Mutating a nanobody against a HAMP domain-containing protein

The target was a HAMP domain-containing protein from unclassified Acidobacteriota: MDWVSELRHGFRQLPTGQAAGVSFADREDAIGDVGREFNALAAALGEAGPGGLGREQVHALRNRLAGILAALHVLRAGEELSSEQKEELRDVFEEARKLDAAWRGGRA

The starting nanobody, numbered sequentially like the target: QVQLVESGGALVQPGGSLRLSCAASGFTVSDYNMRWYRQAPGKEREWVAGMYSYDDSTSYEDSVKGRFTISRDDARNTVYLQMNSLKPEDTAVYYCNVRIDDEYWGQGTQVTVSS

Computed backbone of the complex, before any changes:
């Protein structure tokens, strides 16, 4: 599975509580950095507990997400990604936007 | 029960116009990114145009910019590809695409641009 497709799947699973870590986190490049940050986000969300997310937890999760998105924008602006990968990143951005909106609305 | 059904493919002369339709069911087109791809004989399937739910923007592959327009009709749950100034290199099967939990494709509609 391509790493962008794997990342998209990972973001879709985050709200379900069933998100597994992405396999590309073991890469030693900027793509690997994204994978490691995603896995940290998934772990932090998994530790939120049954009572939902508090304000401090929401703030921290949104900061982690913003960092991931900034790194993805840098990669998308560069020459490392194929046109198909850049296009699929738009699906990743959409999933991230939905997640952030849910966290802002207090429905995380 | 996600379904995508493309229609409108035809034989047209160079310089002609054609509008493709993608009738969707099982989801609401305005909630997801909708895309057109094409596959010419002997080639890999290639992205052509996208319409993005997060900001209602559109994007196009360089060779079709200014000639093709993606749009949608929310009441009919249908996405369109208006193709103007058609060229022989636009000859392909055109596919509608959505990514939800999985990736879904229609069966395709044949566009042939030939004199």
């Amino acid at each position: 599975m391509d790493w962008v497709s794997e990342l998209r799947h990972g973001f879709r699973q985050l709200p379900t509580g069933q998100a597994a870590g992405v396999s590309f986190a073991d890469r030693e490049d900027a793509i690997g950095d994204v994978g490691r940050e995603f896995n940290a986000l998934a772990a932090a969300l998994g530790e939120a507990g049954p009572g939902g997310l508090g304000r401090e937890q929401v703030h921290a999760l949104r900061n982690r997400l913003a960092g991931i998105l900034a790194a993805l924008h840098v990669l998308r602006a560069g020459e490392e990604l194929s046109s198909e990968q850049k296009e699929e990143l738009r699906d990743v951005f959409e999933e991230a936007r939905k997640l952030d909106a849910a966290w802002r609305g207090g429905r995380a | 029960q996600v379904q995508l059904v493309e229609s409108g493919g035809a034989l047209v002369q160079p310089g002609g116009s054609l509008r493709l339709s993608c009738a969707a069911s099982g989801f609401t087109v305005s909630d997801y990114n909708m895309r057109w791809y094409r596959q010419a004989p002997g080639k890999e399937r290639e992205w052509v145009a996208g319409m993005y739910s997060y900001d209602d923007s559109t994007s196009y592959e360089d060779s079709v910019k200014g000639r093709f327009t993606i749009s949608r009709d929310d009441a009919r749950n249908t996405v369109y590809l208006q193709m103007n100034s058609l060229k022989p290199e636009d000859t392909a099967v055109y596919y509608c695409n959505v990514r939800i939990d999985d990736e879904y494709w229609g069966q395709g509609t044949q566009v042939t641009v030939s004199s």

All structures and effects on binding described here were computed, not measured.

Trial 1, Y54W+I100L+D101Y, gave a predicted loss against the starting design, which remained the reference. The binder's Tyr54 had rested against target Arg97, and its Ile100 backbone had hydrogen-bonded to target Arg8 and Arg12. The variant could not be placed reliably, leaving the cause unclear.

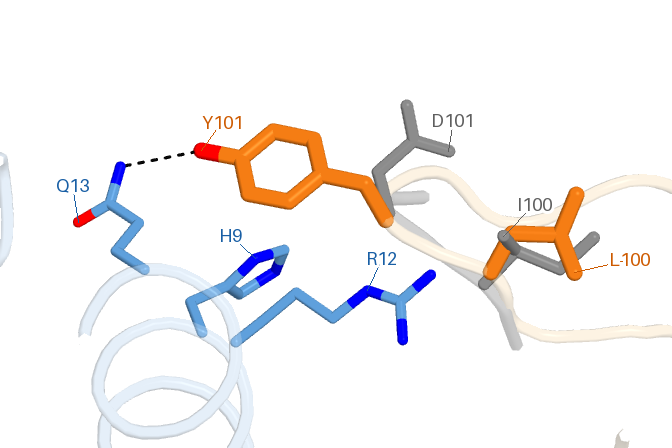
D101Y and I100L near target His9, Arg12 and Gln13, with old side chains gray, new ones orange and target residues blue. These views use one predicted model apiece and draw its polar contacts as dashes; a bond that most other predictions lack is treated as absent in the text.

In trial 2, Y52L+Y54N+I100M also weakened predicted binding, and no convincing complex emerged. Leucine cannot make the hydrogen bond that binder Tyr52 had offered target Glu87, but any of the three mutations could have contributed.

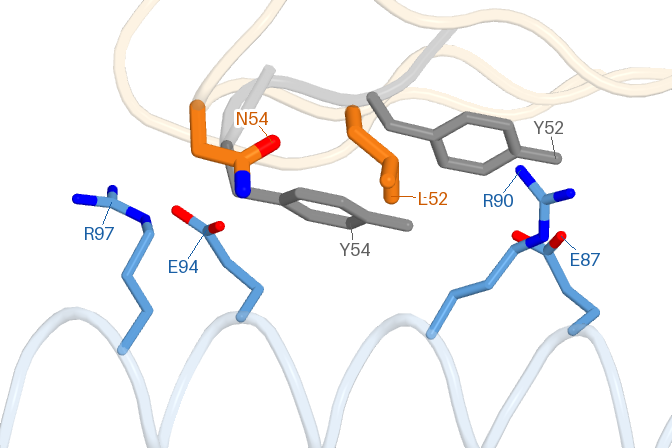
Y54N and Y52L with target Glu87, Arg90, Glu94 and Arg97.

Trial 3, D31A, was predicted to be damaging. Binder Asp31 in CDR1 had only grazed target Glu94 and Lys98, so its contacts do not explain why the binding mode became uncertain.

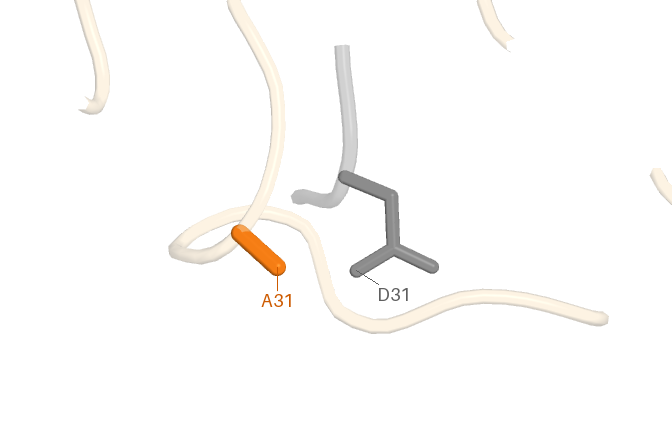
D31A, with no target residue close enough to be drawn.

Trial 4, Y54D, brought a predicted gain and became the reference. In place of the tyrosine's contact with target Arg97, this CDR2 aspartate formed a salt bridge with target Arg90 and lay against Phe93. Binder Asp55 also paired with Arg90, and binder Asn33 gained contacts with target Glu94. Two neighboring carboxylates probably suited the arginine's positive charge.

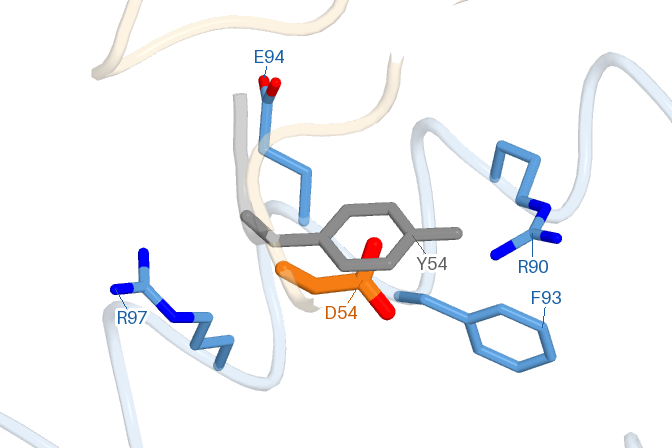
Y54D with target Arg90, Phe93, Glu94 and Arg97.

With N33S+R35L+D101L in trial 5, predicted binding was much weaker. Binder Asn33 had hydrogen-bonded to target Arg90, Asp91 and Glu94, while binder Arg35 had formed salt bridges with Glu87 and Asp91, and binder Asp101 with Arg12. The variant had no dependable placement, plausibly because the two leucines could supply none of that charge pairing.

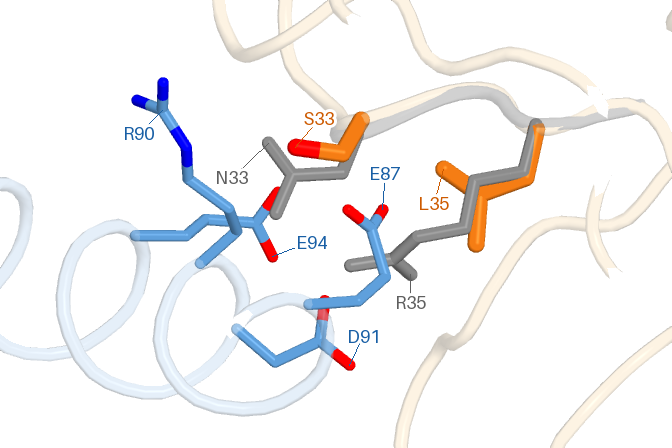
N33S and R35L, overlaid on the earlier pose, with target Glu87, Arg90, Asp91 and Glu94.

Trial 6, R35N+Y52E+I100Y, produced a large predicted loss and an unresolved binding mode. It removed the binder's positive charge beside target Glu87 and put a negative one where Tyr52 had bonded to that glutamate. Repulsion is a reasonable, though unisolated, explanation.

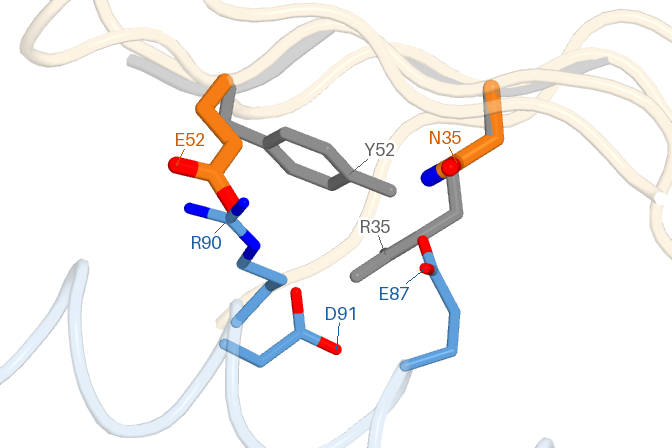
Y52E and R35N, overlaid on the earlier pose, with target Glu87, Arg90 and Asp91.

Y52P, in trial 7, was predicted to be tolerated, with essentially no change, and was not carried forward. The proline still touched target Arg90 but gave up the tyrosine's contacts with Glu87. The binder shifted: its Asn33 lost contacts with target Arg90 and Glu94, while its Trp47 met target Ser83 and Glu84 and its Asp56 paired with target Arg76. These new contacts may have offset the losses.

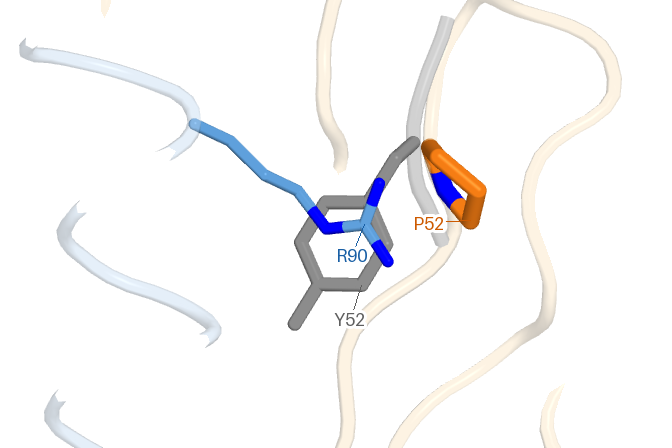
Y52P with target Arg90, the old binder overlaid on the new pose.

Trial 8, R99Y+I100V+D101M, yielded a large predicted gain and became the reference. In CDR3, Arg99 had formed salt bridges with target Glu88 and Asp91 but sat close to the like-charged Arg8. Tyr99 instead lay against target Arg8 and Arg12, with a backbone hydrogen bond to the latter. Val100 kept a backbone bond to Arg12 but not Arg8, Met101 replaced a salt bridge to Arg12 with packing, and binder Tyr32 joined them there. These target arginines seemed well served by uncharged groups along their sides, although the three mutations shared the credit.

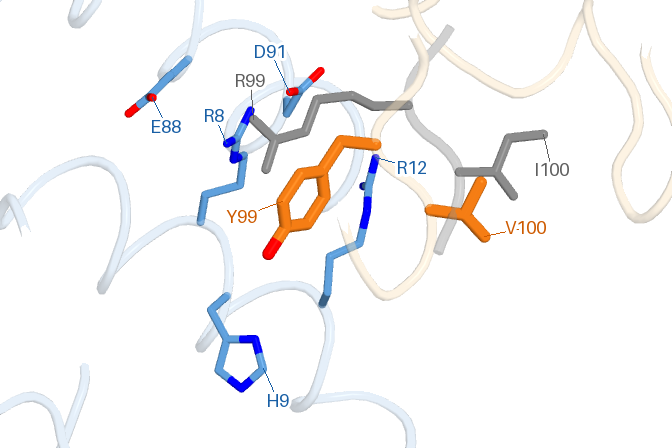
R99Y and I100V with target Arg8, His9, Arg12, Glu88 and Asp91.

Trial 9, the reversion D54Y, made predicted binding much weaker. The tyrosine touched target Arg90, Phe93, Glu94 and Arg97, and hydrogen-bonded to both arginines. Yet the salt bridges from binder Asp54 and Asp55 to Arg90 disappeared, as did the hydrogen bond from binder Ser57. The polar network around Arg90 apparently mattered more than broad aromatic contact.

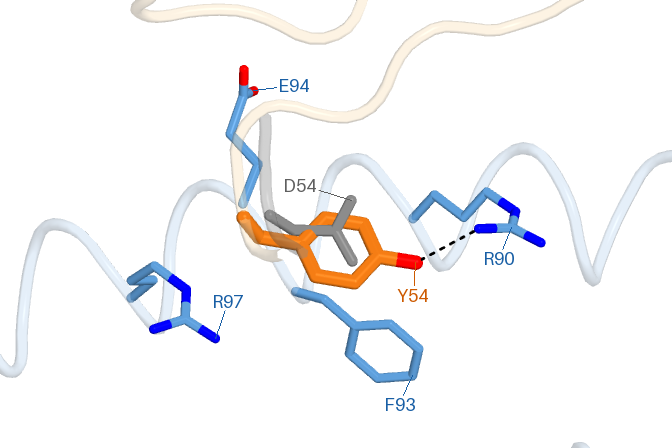
D54Y with target Arg90, Phe93, Glu94 and Arg97.

In trial 10, the reversion Y99R was predicted to be severely damaging, and the complex could no longer be modelled with confidence. This isolated the value of binder Tyr99 alongside Val100 and Met101. Arginine presumably sacrificed the ring's packing and brought positive charge back toward target Arg8 and Arg12.

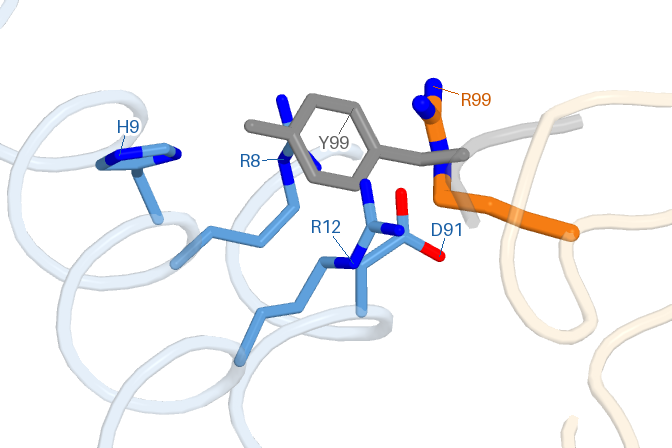
Y99R with target Arg8, His9, Arg12 and Asp91.

Trial 11 combined D31E+Y32V+R35H, for a large predicted loss. In the reference, the backbone of binder Asp31 bonded to target Lys98, and binder Tyr32 touched Arg12 and Glu94. Valine has less reach than tyrosine, and a mostly neutral histidine is a poor substitute for arginine beside target Glu87 and Asp91. Without a trustworthy structure, these explanations stayed tentative.

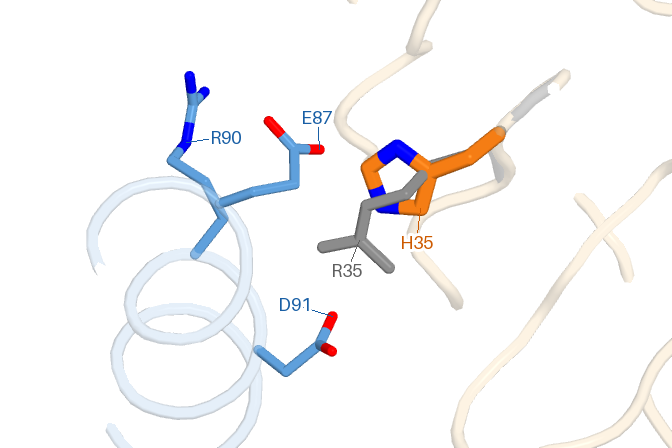
R35H, overlaid on the earlier pose, with target Glu87, Arg90 and Asp91.

Predicted binding fell sharply with Y99R+V100G+M101G in trial 12. Binder Arg99 formed a salt bridge with target Asp91, but the glycines hardly reached the target. The packing and backbone bonds from CDR3 to target Arg12 were lost, along with its contact with binder Tyr32. One salt bridge seemed poor compensation, and the glycines may also have loosened the loop.

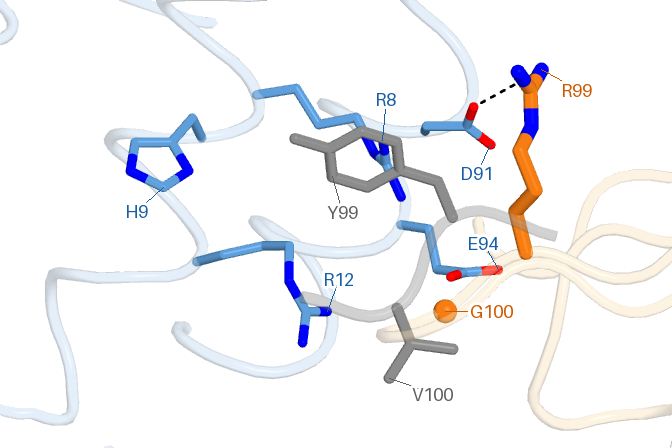
Y99R and V100G with target Arg8, His9, Arg12, Asp91 and Glu94.

Trial 13, N33T, was predicted to be strongly damaging. Threonine hydrogen-bonded to target Glu94 but lost the asparagine's bonds to Asp91 and the Arg90 backbone. The longer amide side chain probably tied together neighboring turns of the target helix in a way one hydroxyl could not.

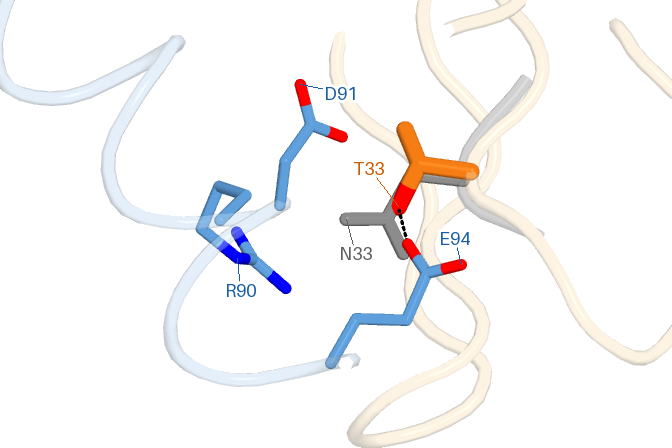
N33T with target Arg90, Asp91 and Glu94.

For S53Q+Y99W+V100D, trial 14 returned a large predicted loss, with no credible binding mode. Binder Ser53 had hydrogen-bonded to target Glu94 and, through its backbone, to Arg97. Larger side chains at binder positions 53 and 99 may have fitted poorly, or Asp100 may have been repelled by nearby target acids; the effects could not be separated.

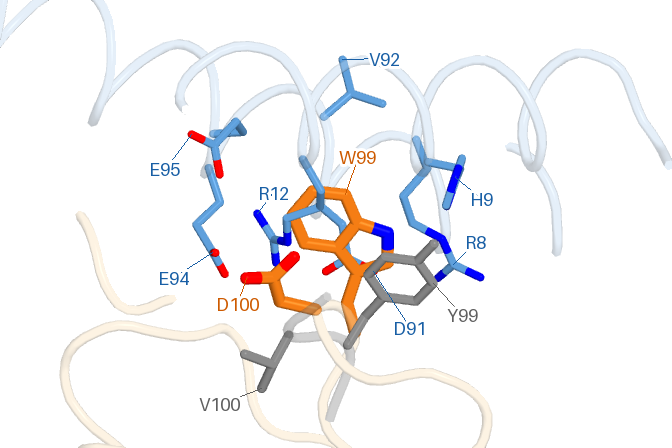
Y99W and V100D, overlaid on the earlier pose, with target residues including Arg8, Arg12, Asp91 and Glu94.

R35K, in trial 15, left predicted binding much weaker. Lysine preserved the salt bridges to target Glu87 and Asp91, but lost the arginine's packing against Glu87 and its hydrogen bond to that residue's backbone. Binder Tyr52 also lost its packing there, and binder Tyr32 traded target Arg12 for Lys98. Charge alone seemed insufficient without the broad guanidinium group and its several hydrogen-bond donors.

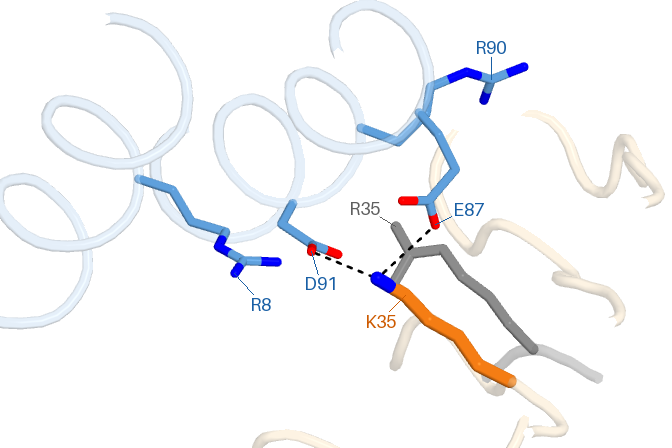
R35K with target Arg8, Glu87, Arg90 and Asp91.

Trial 16, D54L+Y99R+M101D, resulted in a large predicted loss and could not be positioned reliably. It removed the binder carboxylate at position 54 that paired with target Arg90, plus two side chains lying against target Arg12. Y99R alone had already been enough for a loss of this kind.

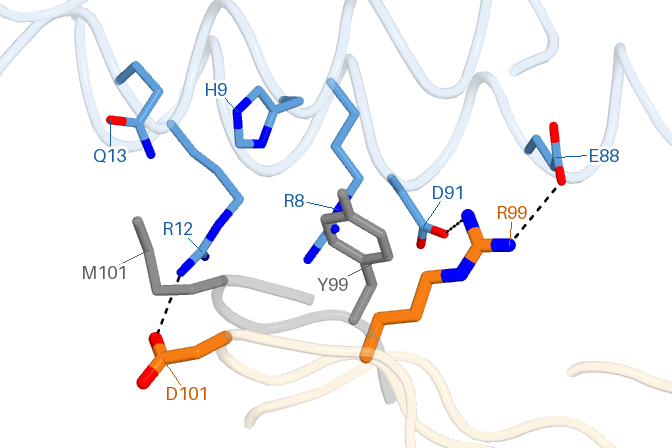
Y99R and M101D with target Arg8, His9, Arg12, Gln13, Glu88 and Asp91.

In trial 17, Y52F+D54Y+V100Y was predicted to be heavily damaging, with the binding mode left uncertain. Phenylalanine lacks the hydroxyl that binder Tyr52 offered target Glu87, and Tyr100 added bulk near target Arg12. Neither can be blamed individually, especially as D54Y had been costly by itself.

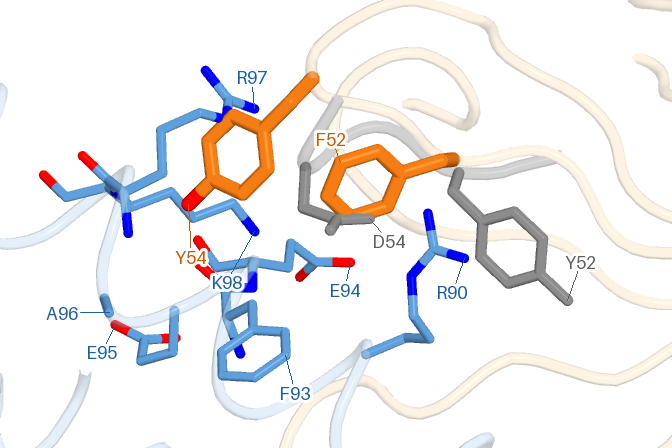
D54Y and Y52F, overlaid on the earlier pose, with target residues including Arg90, Phe93, Glu94 and Arg97.

The best design was that of trial 8, carrying Y54D+R99Y+I100V+D101M. Its predicted binding was much stronger than at the start, although its modelled interface was only moderately confident.

Its sequence: QVQLVESGGALVQPGGSLRLSCAASGFTVSDYNMRWYRQAPGKEREWVAGMYSDDDSTSYEDSVKGRFTISRDDARNTVYLQMNSLKPEDTAVYYCNVYVMDEYWGQGTQVTVSS

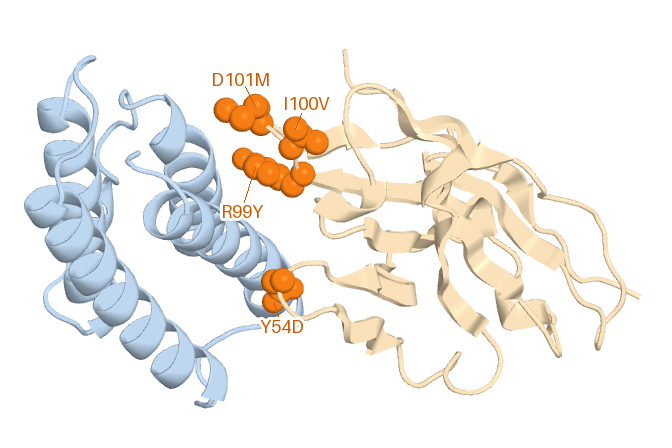
The whole final complex, with the target pale blue, the binder pale orange and side chains that differ from the start as orange spheres.

The predictions favor a binder that treats three patches of this helical surface differently. Target Glu87 and Asp91 are best met by arginine at binder position 35, with asparagine at 33 linking Asp91 to Arg90 and Glu94. Target Arg90 favors aspartate at 54, supported by binder Asp55 and Ser57. Target Arg8 and Arg12 favor uncharged packing and backbone hydrogen bonds from CDR3, with tyrosine at 99 the best-supported choice and Val100 and Met101 tested favorably only alongside it. Position 52 tolerated proline, though with a shifted pose.

The models argue against arginine at 99, a glycine-stripped CDR3, tyrosine at 54, and even the seemingly mild swaps R35K and N33T. On this target, they reward side-chain shape and hydrogen-bond geometry as well as matching charge.